Client: My target is an excisionase family DNA binding domain-containing protein from Bacillota. How does the starting minibinder sit on it?

Target: MRKRKMYLSVEDVAEVFGISVSFAYRVVERMNADLANKNYYVILGRVPTRYVEDKIYGLEHVEQYLSEEKAI

Starting design: SAEEERREIRQFMKDMLLNLELAKKVSSSERNVRRYEEFQRIIRRILEHPEEFTDEEVFAFAVDLIHLRVYVYGLMRRHGIPIQRAQ

A model of the two together, with the target as the first chain:
Amino acid sequence: MRKRKMYLSVEDVAEVFGISVSFAYRVVERMNADLANKNYYVILGRVPTRYVEDKIYGLEHVEQYLSEEKAI
Amino acid sequence: SAEEERREIRQFMKDMLLNLELAKKVSSSERNVRRYEEFQRIIRRILEHPEEFTDEEVFAFAVDLIHLRVYVYGLMRRHGIPIQRAQ
């Protein structure tokens, strides 16, 4: 039975999103900044698997960004 | 390097312009079609007027676009549409 990873490494994020490790490092850094701002526990260089999975369903986050662009 | 990252992000945005156009054709959601169009508009603005944006602003947008890519590629695969790469 395959073990479920509770956290993804930077390399895991690179694989999941199909991006370079360098890019993934910055992506993980930004995700953990978001989590820290919400008072979640963060581990340097790792991101919760559930957070990444929830972001895939989070088209609403994208819409928030687009609204700010329209105000300009 | 920062230059390599900027090149990767620009290619990613070009690819997404093309694939979002295809995703609109198979989407059953008017809300999602409007969202794809808004992303395309922002992508075009960044690609055509890079001087209007900081590196930090472009990176923040690219993060949101990465999440959208996962959803859109899944949608395209379910409808048998090959993922496209822009020239």

Consultant: Binder helix 3 lies across a largely hydrophobic surface that includes target F17, F23, V27 and I56. Helix 1 meets target S20, F23 and R26, while helix 2 reaches target L59 and E60. All structures and outcomes here are computed rather than measured, so real binding may differ.

Client: What does E38W do? This helix 2 glutamate has no consistent contact with the target.

Consultant: The modelled interaction gets weaker, so the start remains the baseline. The tryptophan cannot be placed reliably, which leaves the cause unclear.

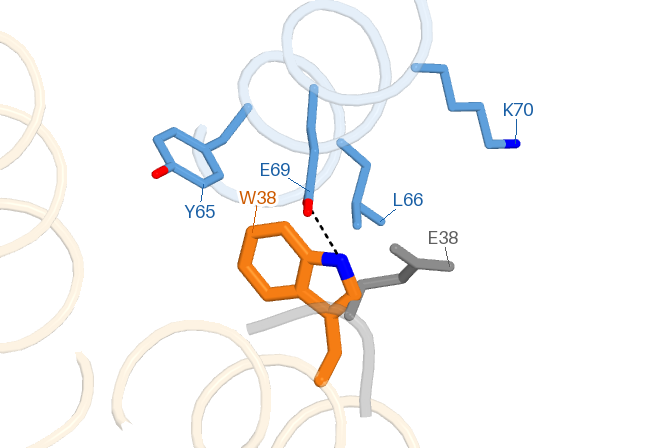
E38W near target Y65 and L66, with the old side chain gray, the new one orange and target residues blue. Here and below, any dashes link polar atoms that lie close in one sampled model; the text follows the consensus of the predictions, so the two can differ.

Client: And R35I, where the helix 2 arginine rests against target L59?

Consultant: Computed binding goes up sharply, and this design becomes the baseline. Isoleucine touches target L59, E63 and L66, and binder R31, N32 and R34 gain contacts on the same patch. A compact hydrophobic side chain probably suits those leucines better than a long, charged one.

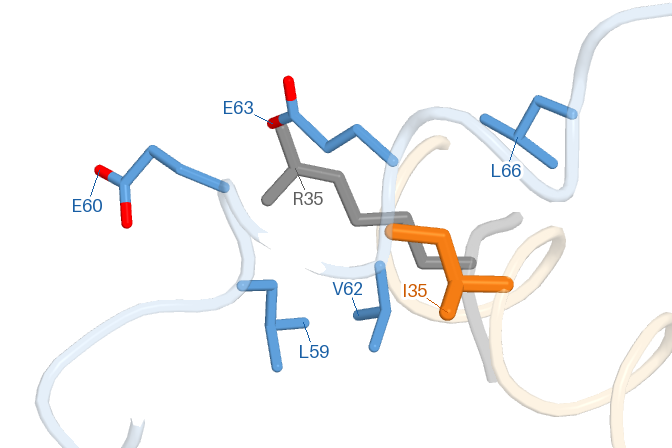
R35I beside target L59, E63 and L66.

Client: In helix 3, R69 hydrogen-bonds to the backbone of target F17 and G18. What about R69T?

Consultant: It is expected to reduce affinity. Threonine touches target F17 but makes neither hydrogen bond, probably because it is too short. Binder E8 also loses its bond to the backbone of target S20.

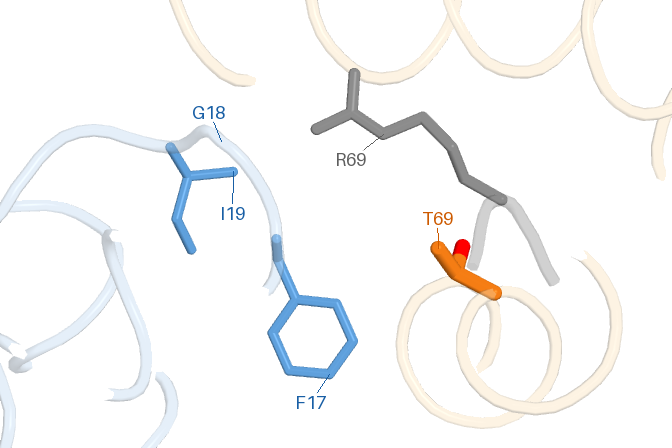
R69T beside target F17, G18 and I19.

Client: Its neighbour V70 sits against target F17 and I56. How does V70M fare?

Consultant: The modelled interaction gets much weaker. Methionine keeps both partners and adds target V16, but binder R34 and I66 each lose a contact. The longer chain may crowd a spot sized for valine and shift the binder.

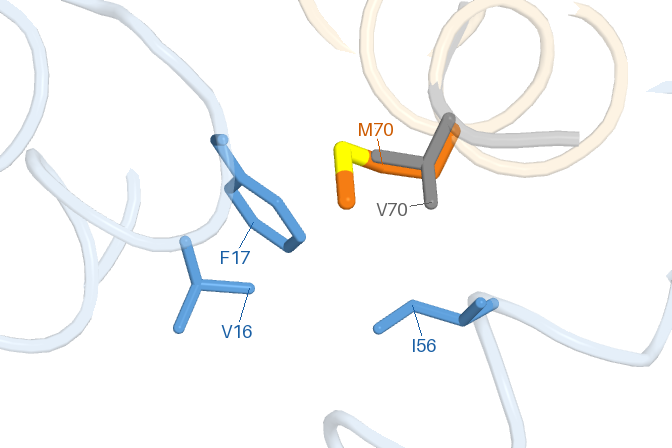
V70M among target V16, F17 and I56.

Client: What about H67F, also in helix 3? The histidine touches target F17 and K55.

Consultant: This substitution is expected to enhance affinity, and it joins R35I in the baseline. Phenylalanine keeps those contacts and adds target M31 and H61. Its larger, nonpolar ring likely fills this partly hydrophobic site more completely.

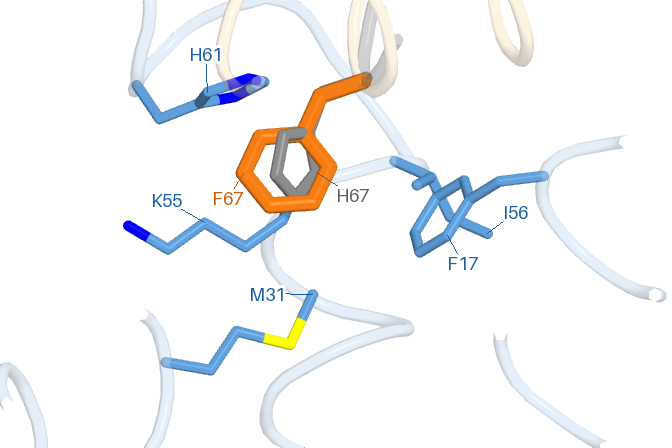
H67F among target F17, M31, K55 and H61.

Client: Y36 in helix 2 leans on target L59. What happens with Y36M?

Consultant: Computed binding goes down. Methionine finds no lasting contact, and binder Y71 loses touch with target G58. The broad tyrosine ring may give the leucine a surface that a flexible chain cannot.

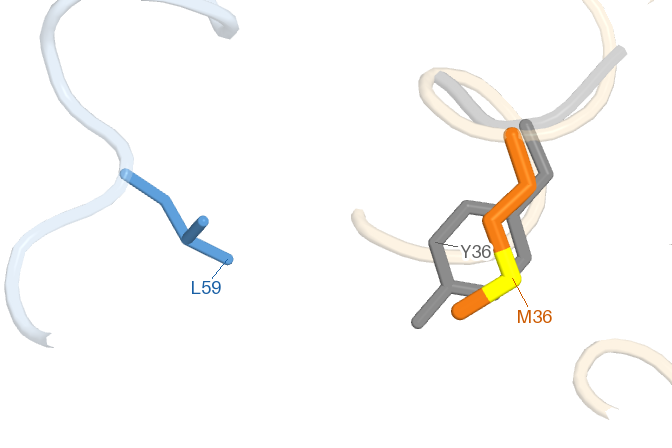
Y36M beside target L59.

Client: And F53Y, in a binder loop where the phenylalanine meets target I72?

Consultant: The modelled interaction is essentially unchanged, so the baseline keeps F53. Tyrosine meets the same isoleucine, suggesting that its hydroxyl adds little.

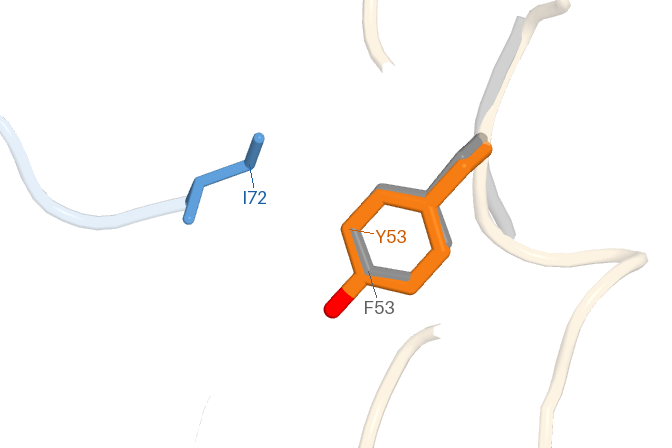
F53Y beside target I72.

Client: Suppose R41N and F53L come together. R41 in helix 2 only grazes target A71 and I72, while F53 contacts that I72.

Consultant: Computed binding stays about level, and neither is carried forward. Asparagine has no regular partner, leucine still reaches target I72, and binder F67 adds target V52. A ring at position 53 seems dispensable, though the two effects could offset each other.

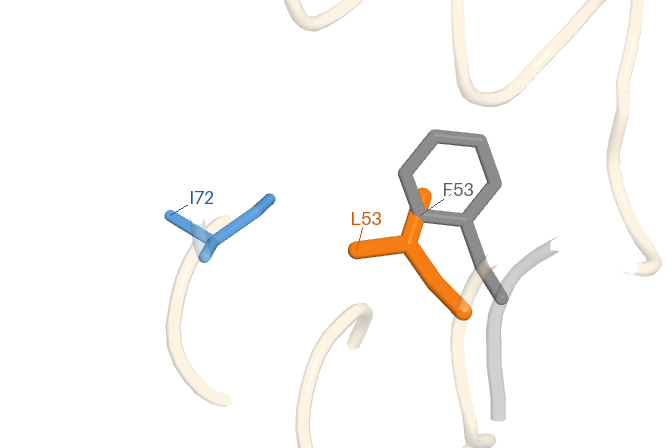
F53L beside target I72.

Client: What does V63Q do? This helix 3 valine lies against target R30.

Consultant: Little change in affinity is expected, and valine stays. Glutamine touches target V27 as well as R30, while binder E5 loses contact with target F23. The gain and loss may cancel.

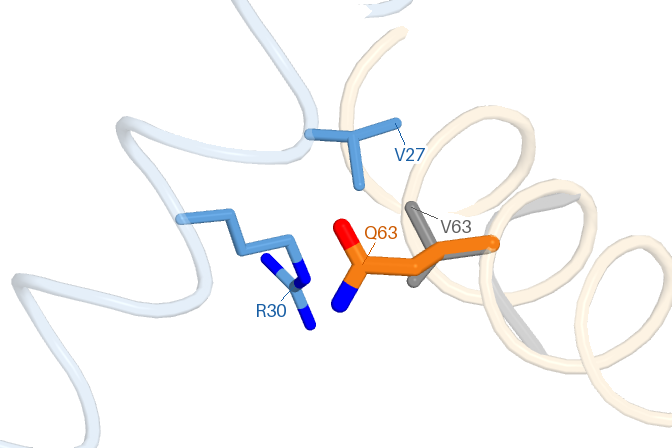
V63Q beside target V27 and R30.

Client: Returning to the tyrosine against target L59, how about Y36N?

Consultant: The modelled interaction weakens. Asparagine makes no stable contact, and binder N32 and I35 also come away from target L59. Taken with Y36M, this suggests that the ring helps seat helix 2.

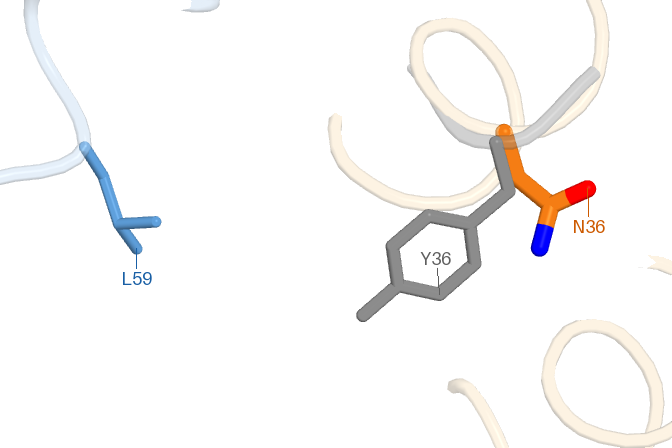
Y36N beside target L59.

Client: R34, in the same helix, touches target L66. What follows from R34P?

Consultant: Predicted affinity drops. Proline still touches that leucine, but binder R31 no longer does, and binder N32 and I35 lose target L59. Proline lacks the backbone hydrogen-bond donor a helix uses, so it may distort this stretch.

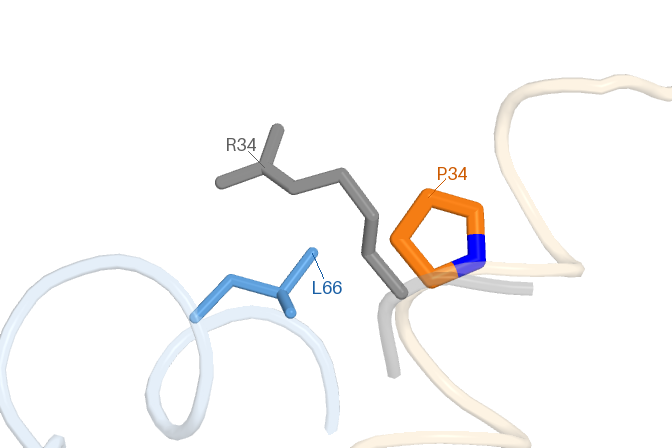
R34P beside target L66.

Client: And D64E? The helix 3 aspartate rests on target Y65 and hydrogen-bonds to it.

Consultant: Computed binding falls. Glutamate stays against the tyrosine but loses the hydrogen bond, and binder R45 loses its bond to the backbone of target I72. With the charge unchanged, the extra length probably misplaces the carboxylate.

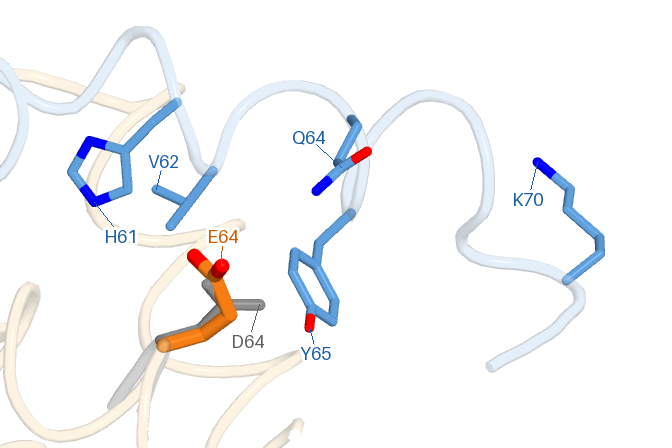
D64E near target H61, Q64 and Y65.

Client: What about R69L, replacing the arginine that bonds to the backbone of target F17 and G18?

Consultant: It is expected to reduce affinity greatly. Leucine only brushes target F17, and its side chain cannot hydrogen-bond. As with threonine, the likely cost is losing a long donor that reaches this target loop.

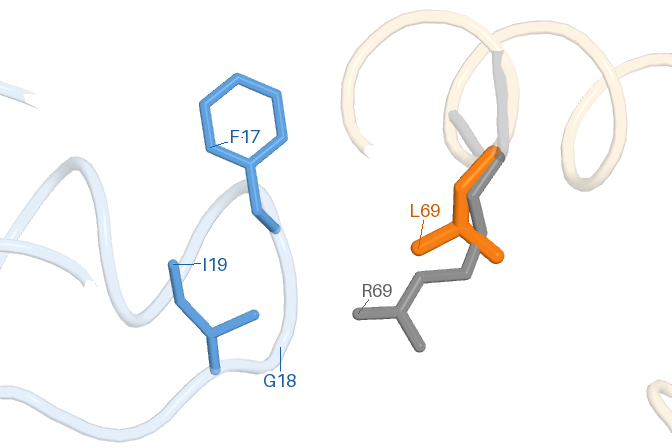
R69L beside target F17, G18 and I19.

Client: How do F59L and F67I fare together in helix 3? F59 spans target F23, R26, V27 and R30, and F67 contacts target F17, M31, K55 and H61.

Consultant: The pair makes the modelled interaction weaker. The new leucine retains only target R26, whereas isoleucine keeps its position's partners and adds target I56. That points toward lost packing at binder position 59, but neither substitution is seen alone.

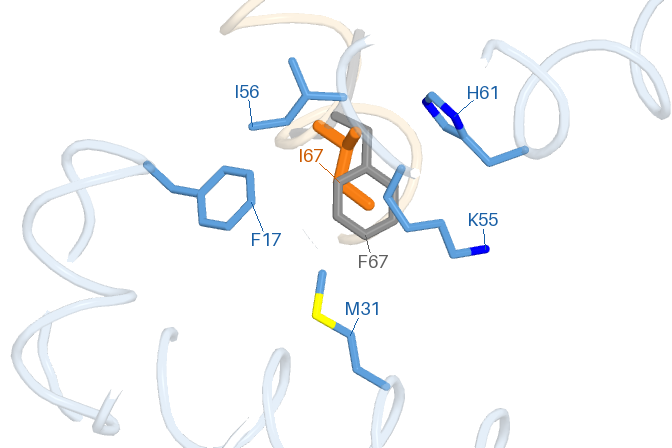
F67I among target F17, M31, K55, I56 and H61.

Client: What about E38A with I66L? In this baseline, E38 in helix 2 touches target Y65, and I66 in helix 3 touches target F17, I19 and F23.

Consultant: The modelled interaction gets stronger, and both enter the baseline. Each keeps the same partners. Elsewhere, binder E8, I35 and F67 gain contacts while R31, N32 and R34 lose some. The binder may settle into a better fit, but the contacts give no clear explanation, and neither substitution can take sole credit.

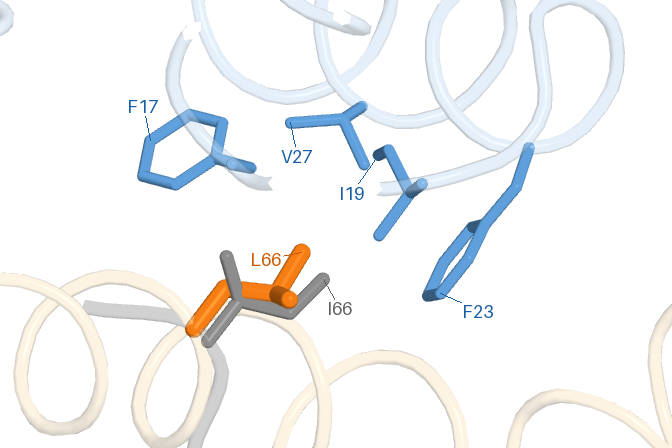
I66L among target F17, I19, F23 and V27.

Client: E8 in helix 1 lies against target S20 and F23, hydrogen-bonding to the serine's side chain and backbone. What does E8L do?

Consultant: Computed binding hardly moves, so E8 stays. Leucine has no persistent contact, binder L66 loses target F23, and binder R69 loses its bond to target G18. The contacts do not explain why these losses cost so little.

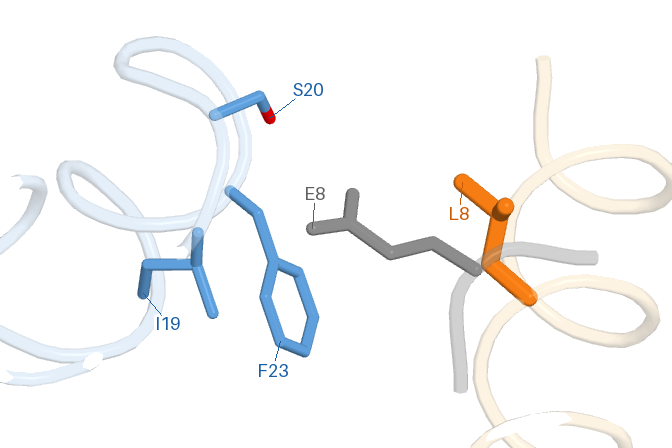
E8L near target I19, S20 and F23.

Client: Which design comes out best overall?

Consultant: The one carrying R35I, E38A, I66L and H67F. Its predicted binding is far stronger than the start's, and its interface is modelled with confidence.

Best design: SAEEERREIRQFMKDMLLNLELAKKVSSSERNVRIYEAFQRIIRRILEHPEEFTDEEVFAFAVDLLFLRVYVYGLMRRHGIPIQRAQ

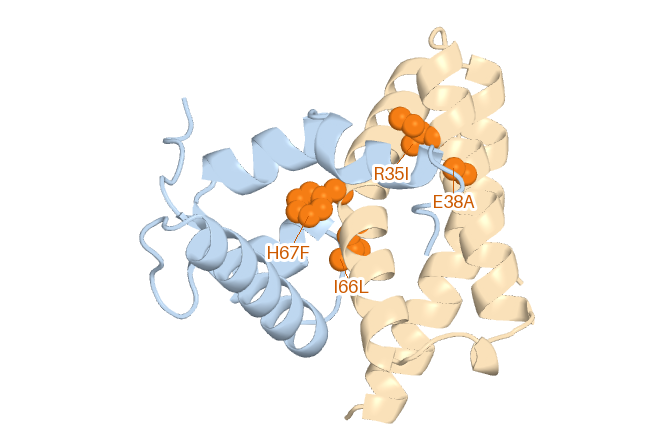
The whole complex, with the target pale blue, the binder pale orange and the side chains from R35I, E38A, I66L and H67F as orange spheres.

Client: So what does this target want from a binder?

Consultant: The predictions favor a hydrophobic face on helix 3, with F59, L66, F67 and V70 covering the surface around target F17 and F23. Size appears to matter: phenylalanine does better than histidine at 67, while compact valine does far better than methionine at 70. On helix 2, they favor isoleucine at 35, facing target V62 and L66, and tyrosine at 36. Binder A38 and L66 are supported only as a pair.

They also favor well-placed polar groups: arginine at binder position 69 to reach the backbone of target F17 and G18, and aspartate at 64 to bond with target Y65. Binder positions 8, 53 and 63 look more tolerant.

The things to avoid are a shorter side chain like threonine or leucine at 69, a longer one at 64 or 70, loss of the ring at 36, proline at 34, tryptophan at 38, and removing the rings at 59 and 67 together.